# Recognition of a Streptomyces ANTAR domain-containing protein by an antibody Fv

Target, an ANTAR domain-containing protein from Streptomyces: MNAADRPRRLQEATDIVAAVGGVSRERARAVLRAMSAHTHIKEQHVAELVVEWAVSGRLPADLHRELRHQLDTAPSTATAEPAPS

Starting Fv, with heavy (HC) and light (LC) chains each numbered sequentially: VH: QVQLQESGPGLVKPSETLSLTCTVSGYSISSRAIWGWIRQPPGKGLEWIGSIYTGGLAEYNPSLKTRVTISVDTSKNQFSLKLSSVTAADTAVYYCARQTPLNPSSDGRSQKVFDIWGQGTMVTVSS VL: QSALTQPPSASGSPGQSVTISCTGTSSDVGYYKYVSWYQQHPGKAPKLMIYEVSKRPSGVPDRFSGSKSGNTASLTVSGLQAEDEADYYCSSDLYFFATVFGGGTKLTVL

Structure prediction before any mutation:
């Protein structure tokens, strides 16, 4: 994998999260940032794992839990999505 | 324009594997859509079996998960259903359908709905 | 998997309104969950009538409307016509694209 594929991977991961979650690309991008922040995995590596997940069906458990959490919360105008009460 | 057509054997013996194929025309199966299987026993309601995004990411109904596999063949523009260890309870009309988010809602989420369906194919499980 | 509960039947006379309920839990119908509704005539594939609680796809008449309160979604068919006689199913997302259907309601036009 070369450096020229990294922006393409982030866009592809964004598209996957948007499709799977039924959310806008803007929100899918925020979900990826939250996944990175909350798991302490670099955003580019989160993107690579999401792209691989769409092919294999396998995603590390902490990323899977965070993705479910982020897509299961109500959207807001903030960059972080709190759970509704 | 977009059409889905189920195909496969209409009769399957108990304990064997039910195998169906959905052929998609007018739309690329590699596009940003999710492809689902739904069944309906005679005179009964709809039951979601499972759905697949691209070549590997699938979700299945928990009541069927141990017996079901959905896969995609992009070269033939098809996706398929395999249901193992069938019994008479698996007798149903089987539908394939496109599952897609329509317009985004005001809260930034869209429901993934079945907007295009095949005509359905009857599969009978009998000795 | 959670079940969505619908009455098995409903009826109304031509020109009247009928409402079909779909009751679930907070995890499938509640605050941030969406419900869709499908119409099925005998021998035909289902057709999407309502999505995201209350939105109509192009081509669905505005006499079909949807709403939600608490853990119950409702489909209302006003100005009832003979062609509205069909089975109606609610559906909700569980997570990602995992989906559940209600048991169905047979609507009879008297």
């Amino acid at each position: 994998m070369n450096a020229a594929d990294r922006p393409r991977r982030l866009q592809e991961a964004t598209d996957i999260v948007a499709a799977v979650g039924g959310v806008s690309r803007e929100r899918a991008r925020a979900v990826l940032r939250a996944m990175s922040a909350h798991t302490h995995i670099k955003e580019q590596h989160v993107a690579e794992l999401v792209v691989e997940w769409a092919v294999s069906g396998r995603l590390p458990a902490d990323l899977h839990r965070e993705l479910r959490h982020q897509l299961d919360t109500a959207p807001s105008t903030a960059t972080a999505e709190p759970a509704p009460s | 324009q977009v059409q889905l057509q189920e195909s496969g054997p209409g009769l399957v013996k108990p304990s064997e594997t039910l195998s169906l194929t959905c052929t998609v025309s007018g739309y690329s199966i590699s596009s940003r859509a999710i492809w689902g299987w739904i069944r309906q026993p005679p005179g009964k309601g709809l039951e979601w079996i499972g759905s697949i995004y691209t070549g590997g990411l699938a979700e299945y109904n928990p009541s069927l998960k141990t017996r079901v596999t959905i896969s995609v063949d992009t070269s033939k523009n098809q996706f398929s259903l395999k249901l193992s260890s069938v019994t008479a309870a698996d007798t149903a009309v089987y539908y394939c359908a496109r599952q897609t988010p329509l317009n985004p809602s005001s809260d930034g989420r869209s429901q993934k709905v079945f907007d295009i369906w095949g005509q359905g194919t009857m599969v009978t499980v009998s000795s | 998997q959670s079940a969505l509960t619908q009455p098995p039947s409903a009826s109304g006379s031509p020109g009247q309104s009928v409402t079909i309920s779909c009751t679930g839990t907070s995890s499938d119908v509640g605050y941030y969950k969406y419900v869709s509704w499908y119409q099925q005539h005998p021998g035909k594939a289902p057709k999407l009538m309502i999505y995201e609680v209350s939105k109509r796809p192009s081509g669905v008449p505005d006499r079909f409307s949807g709403s939600k309160s608490g853990n119950t979604a409702s489909l209302t068919v006003s100005g009832l016509q003979a062609e509205d006689e069909a089975d109606y199913y609610c559906s909700s997302d569980l997570y990602f694209f995992a989906t559940v259907f209600g048991g169905g309601t047979k609507l009879t036009v008297l």

Nothing here is measured: all structures and all effects on binding are computed predictions.

## Round 1: HC T54I

The predicted annotation for HC T54I is affinity-neutral, so the starting design remains the baseline. Threonine at this CDR-H2 position only grazes target A54, and isoleucine does the same. The added hydrophobic surface apparently finds little to cover.

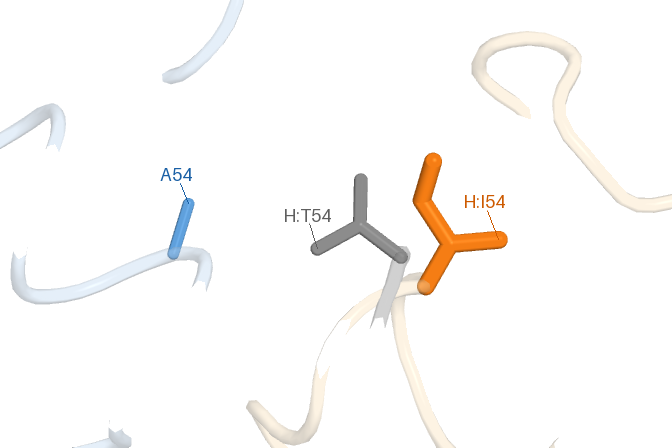
HC T54I beside target A54, with the old side chain gray, the new one orange and the target blue. Throughout, dashed lines are the polar contacts of just the one model drawn; a bond that most other predictions lack is treated as absent in the text.

## Round 2: HC Y53F + LC F96W

The HC Y53F + LC F96W variant is predicted to underperform the baseline and is dropped. In the baseline, HC Y53 of CDR-H2 rests against target I16, A19 and A54, while LC F96 of CDR-L3 sits among target V20, H64, L67, R68 and L71. The variant has no reliable modelled pose, so the missing hydroxyl and the larger ring are both suspects.

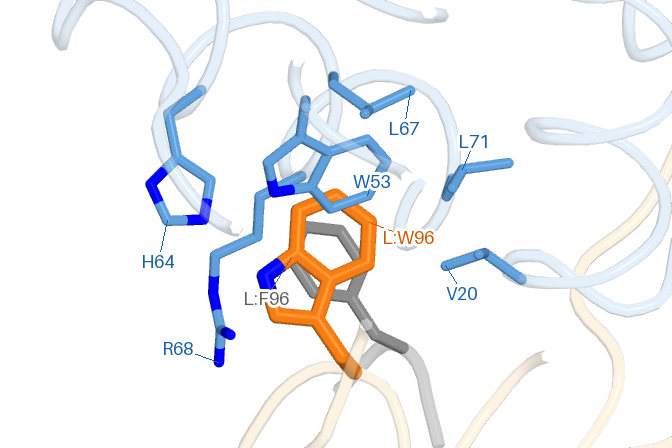
LC F96W with target V20, W53, H64, L67, R68 and L71.

## Round 3: LC Y95K + LC F97A

The LC Y95K + LC F97A variant loses predicted affinity and is set aside. The original CDR-L3 rings meet the target at R68 and V20, respectively. Lysine would bring like charge near the arginine, and alanine would cover less of the valine. Either could matter, but the variant cannot be placed with confidence.

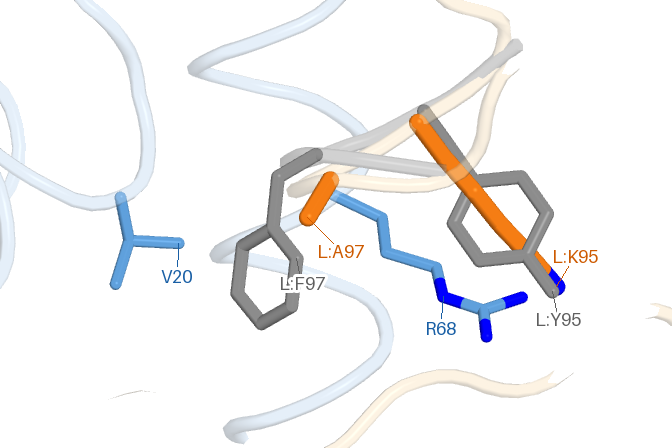
LC Y95K + LC F97A, overlaid on the earlier pose, with target V20 and R68.

## Round 4: HC G55D + LC Y95F

With HC G55D + LC Y95F, the modelled grip on the target loosens, and the baseline stands. Aspartate adds charge where the CDR-H2 glycine skims target A54 and V55. Phenylalanine removes the hydroxyl from the ring beside target R68. The pose is again uncertain, leaving the cause unresolved.

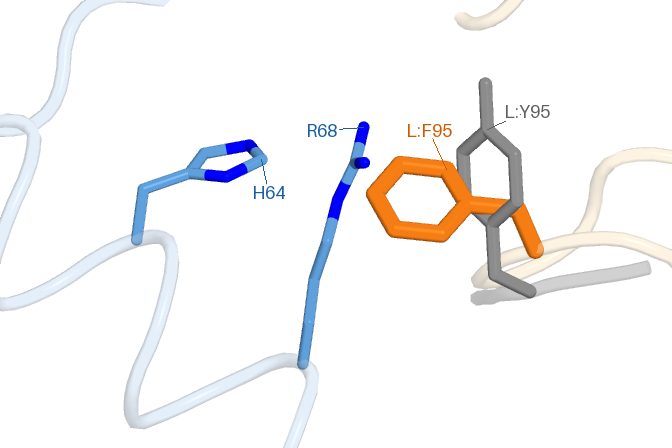
LC Y95F, overlaid on the earlier pose, with target H64 and R68.

## Round 5: LC F96E

LC F96E is annotated as affinity-neutral in the prediction and is not adopted. Glutamate gives up the ring's contacts with target L67 and L71 but still touches target V20. It also forms a hydrogen bond to target H64 and a salt bridge with target R68. Polar bonds at the rim of this hydrophobic patch seem to compensate for the lost packing.

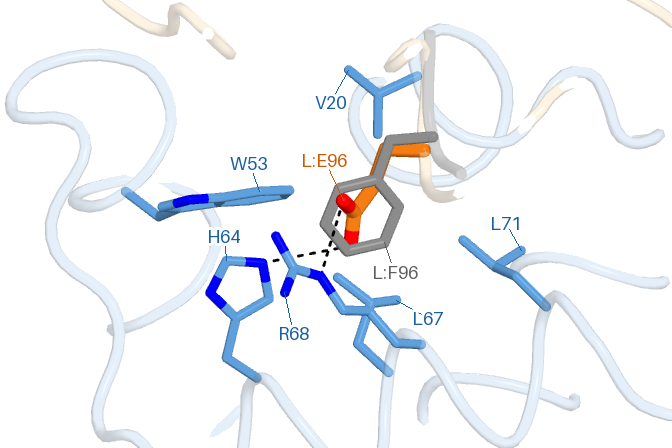
LC F96E with target V20, W53, H64, L67, R68 and L71.

## Round 6: HC L57I + HC P101R

HC L57I + HC P101R outperforms the baseline in predicted binding and replaces it. In CDR-H2, isoleucine keeps leucine's contacts with target W53 and A54 and adds target V20, although the backbone hydrogen bond to target A54 is lost. In CDR-H3, arginine lies against target G22, as proline did, and adds a hydrogen bond to the target V23 backbone. HC K112 also gains one to the target A19 backbone.

Branching near the backbone may suit the hydrophobic site, and a long hydrogen-bond donor may suit the target loop. Their shares of the gain cannot be separated.

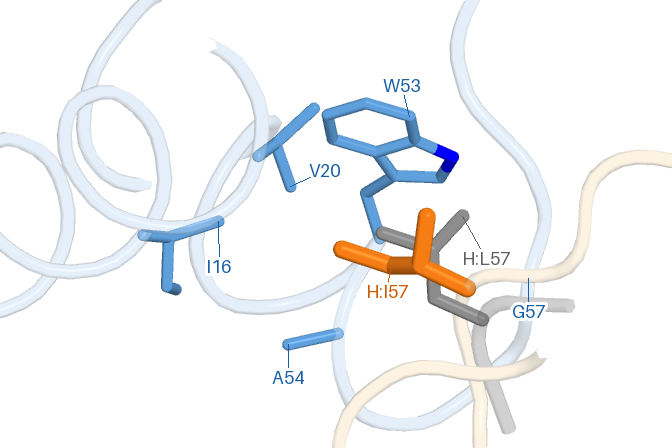
HC L57I with target I16, V20, W53, A54 and G57.

## Round 7: LC L94Y

The LC L94Y variant keeps its predicted affinity, and the baseline is unchanged. This CDR-L3 leucine brushes target D72, whereas tyrosine makes no lasting contact. The position appears too peripheral for a larger ring to help.

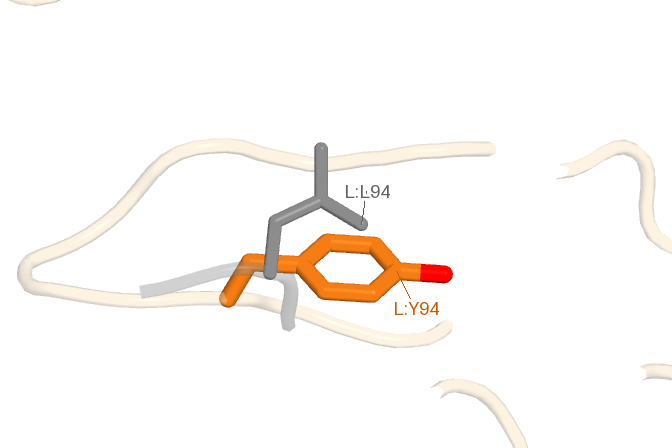
LC L94Y, with no target residue near enough to be drawn.

## Round 8: HC G55K

The computed grip of the HC G55K variant tightens, making it the new baseline. Lysine, like glycine, only grazes target A54, so its own contacts do not explain the gain. Neighboring HC T54, however, acquires a hydrogen bond to the target A54 backbone. Replacing a flexible glycine may settle CDR-H2 into a more favorable shape.

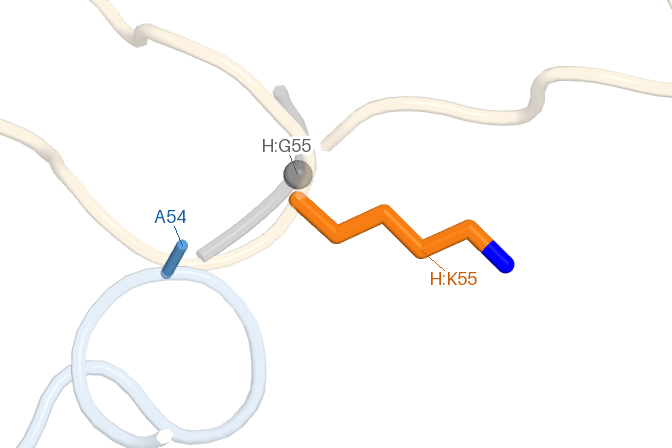
HC G55K beside target A54.

## Round 9: HC I57L + LC Y31F

The predicted annotation for HC I57L + LC Y31F is affinity-reducing, and neither substitution is kept. Leucine recovers its backbone hydrogen bond with target A54 but loses target V20, while HC G56 loses its own bond to target A54. In CDR-L1, the ring shifts from A78 to P82 in the target's tail. The result fits a preference for isoleucine at HC 57, though the LC change may contribute.

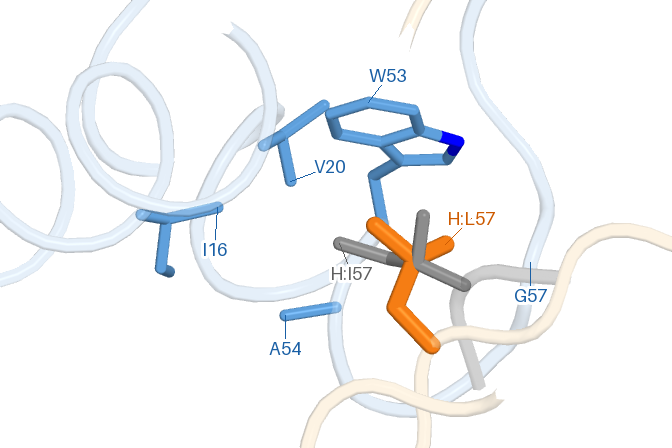
HC I57L with target I16, V20, W53, A54 and G57.

## Round 10: HC R32G + HC G56V

In the model, binding of HC R32G + HC G56V falls short of the baseline, which is retained. Glycine in CDR-H1 removes the salt bridge to target D15. Valine in CDR-H2 touches target A54 through G57 but lacks the backbone hydrogen bond that glycine made with target A54. HC T54 loses its bond too, and HC I57 leaves target V20. The lost charge pair, a displaced loop or both could be responsible.

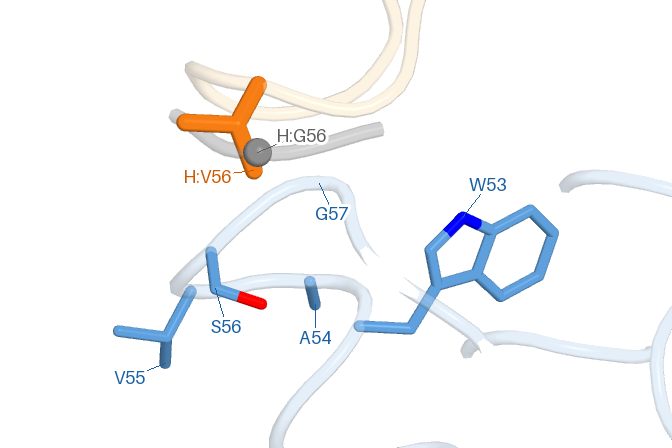
HC G56V with target W53, A54, V55, S56 and G57.

## Round 11: HC I57T + HC R109L

The HC I57T + HC R109L variant suffers a large loss of predicted affinity and is discarded. Threonine puts a hydroxyl where isoleucine meets the hydrophobic target residues V20, W53 and A54. Leucine in CDR-H3 removes a like charge near target R27, but cannot reproduce arginine's hydrogen bond to the target L71 backbone. No dependable pose emerges, so these explanations remain tentative.

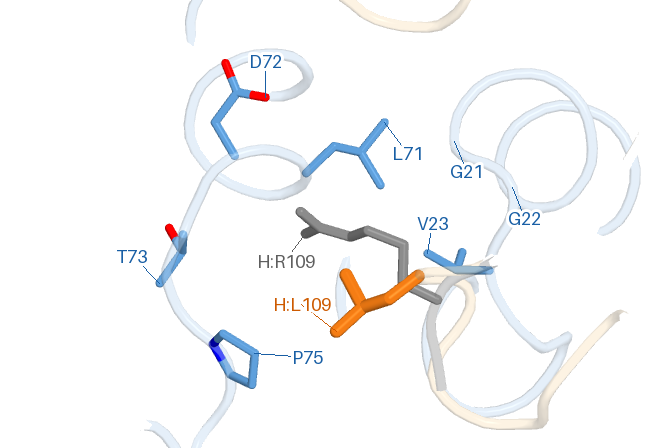
HC R109L, overlaid on the earlier pose, with target G21 to V23, L71 to T73 and P75.

## Round 12: HC T54Y + HC G56A

HC T54Y + HC G56A tightens the predicted grip and becomes the baseline. Tyrosine trades threonine's hydrogen bond for packing against target A54. Alanine preserves the backbone hydrogen bond to that residue and adds contact with target V55 and S56. A methyl group seems small enough to fill space at this helix end without displacing the loop, though either substitution could carry the gain.

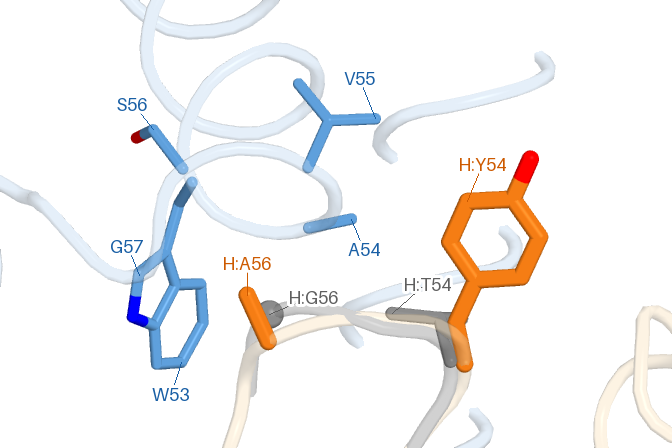
HC T54Y + HC G56A with target W53, A54, V55, S56 and G57.

## Round 13: HC A56S + LC F96Y

HC A56S + LC F96Y is predicted to be affinity-reducing and is not carried forward. Serine keeps the bond to target A54 and exchanges packing against target V55 for a hydrogen bond to its backbone. Tyrosine retains all the ring's contacts and adds a hydrogen bond to target H64. Elsewhere, HC D107 approaches the like-charged target E26. The new bonds may not repay the cost of stripping water from the hydroxyls, but the contacts give no clear answer.

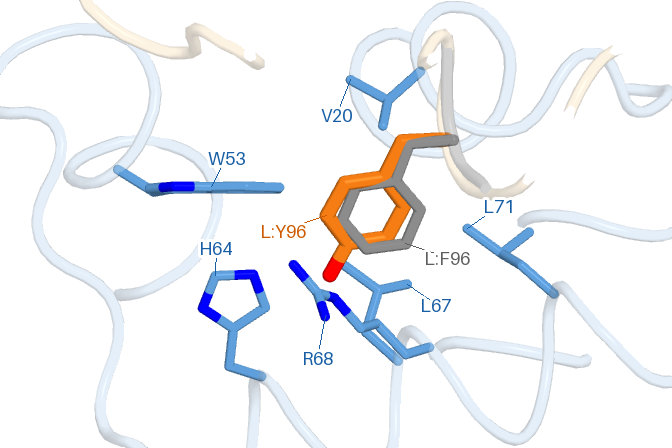
LC F96Y with target V20, W53, H64, L67, R68 and L71.

## Round 14: HC I57F + HC K112L

Predicted binding of HC I57F + HC K112L falls far below the baseline, which stays in place. Phenylalanine touches only target W53, giving up target V20 and A54. In CDR-H3, leucine loses lysine's hydrogen bond to the target G21 backbone and its packing against target G21 and G22, and merely skims target V20. Both loops thus lose contact with the target.

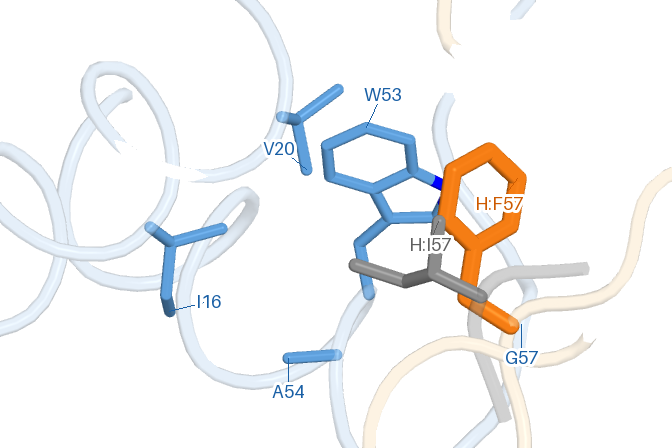
HC I57F with target I16, V20, W53, A54 and G57.

## Round 15: HC K112L

Alone, HC K112L keeps the baseline's predicted affinity and is not adopted. Leucine loses the hydrogen bond to target G21 but stays against target G22, so that bond appears dispensable. This points to HC I57F, alone or in combination, as the source of the previous round's large loss. Its rigid ring probably fits poorly where isoleucine nestles.

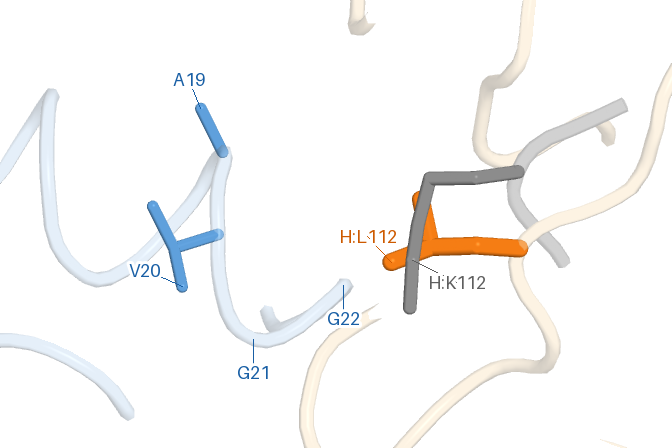
HC K112L with target A19, V20, G21 and G22.

## Round 16: HC A56L + LC F96L

The modelled grip of HC A56L + LC F96L loosens greatly, and the pair is rejected. HC L56 still touches target V55 and S56 but, like valine earlier, lacks the backbone hydrogen bond to target A54. LC L96 retains target L67 and R68 while losing target V20, W53, H64 and L71. Unlike glutamate, it offers no polar bonds in exchange. Excess bulk at one site and poor filling at the other are both plausible causes.

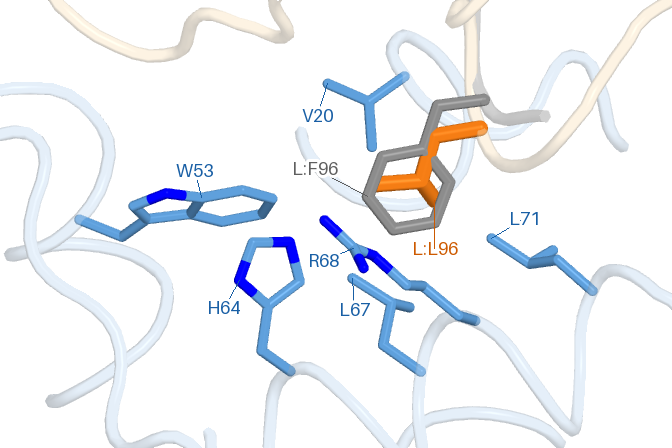
LC F96L with target V20, W53, H64, L67, R68 and L71.

## The resulting design

The best design is the round 12 baseline, which carries HC T54Y + G55K + G56A + L57I + P101R and an unchanged LC. Its predicted binding is far better than that of the starting Fv, and its interface is modelled with moderate confidence.

Final sequence: VH: QVQLQESGPGLVKPSETLSLTCTVSGYSISSRAIWGWIRQPPGKGLEWIGSIYYKAIAEYNPSLKTRVTISVDTSKNQFSLKLSSVTAADTAVYYCARQTRLNPSSDGRSQKVFDIWGQGTMVTVSS VL: QSALTQPPSASGSPGQSVTISCTGTSSDVGYYKYVSWYQQHPGKAPKLMIYEVSKRPSGVPDRFSGSKSGNTASLTVSGLQAEDEADYYCSSDLYFFATVFGGGTKLTVL

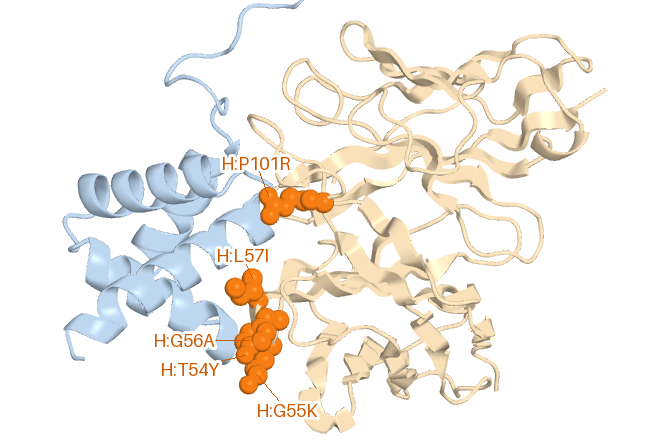
The final complex, with the target pale blue, the binder pale orange and the side chains that differ from the start as orange spheres.

## What the target asks of a binder

The predictions favor close coverage of the hydrophobic surface around target V20 and W53. Isoleucine at HC 57 and phenylalanine at LC 96 both reach these residues, with HC Y53, LC Y95 and LC F97 covering nearby surface. Glutamate is a comparable alternative at LC 96, where it pairs with target H64 and R68.

At the helix end around target A54, the favored arrangement is tyrosine at HC 54, lysine at HC 55 and a small alanine at HC 56 that preserves the backbone hydrogen bond. Along target G21 to V23, it is arginine at HC 101 and the backbone of HC S110 as hydrogen-bond partners, while HC 112 tolerates leucine in place of lysine.

The predictions argue most clearly against an aromatic ring at HC 57. They also caution against threonine there, anything larger than alanine at HC 56, leucine, tyrosine or tryptophan at LC 96, and removal of HC R32, HC R109 or the flanking CDR-L3 rings. All of these warnings come from paired substitutions, so each is less certain than the outcome of its pair.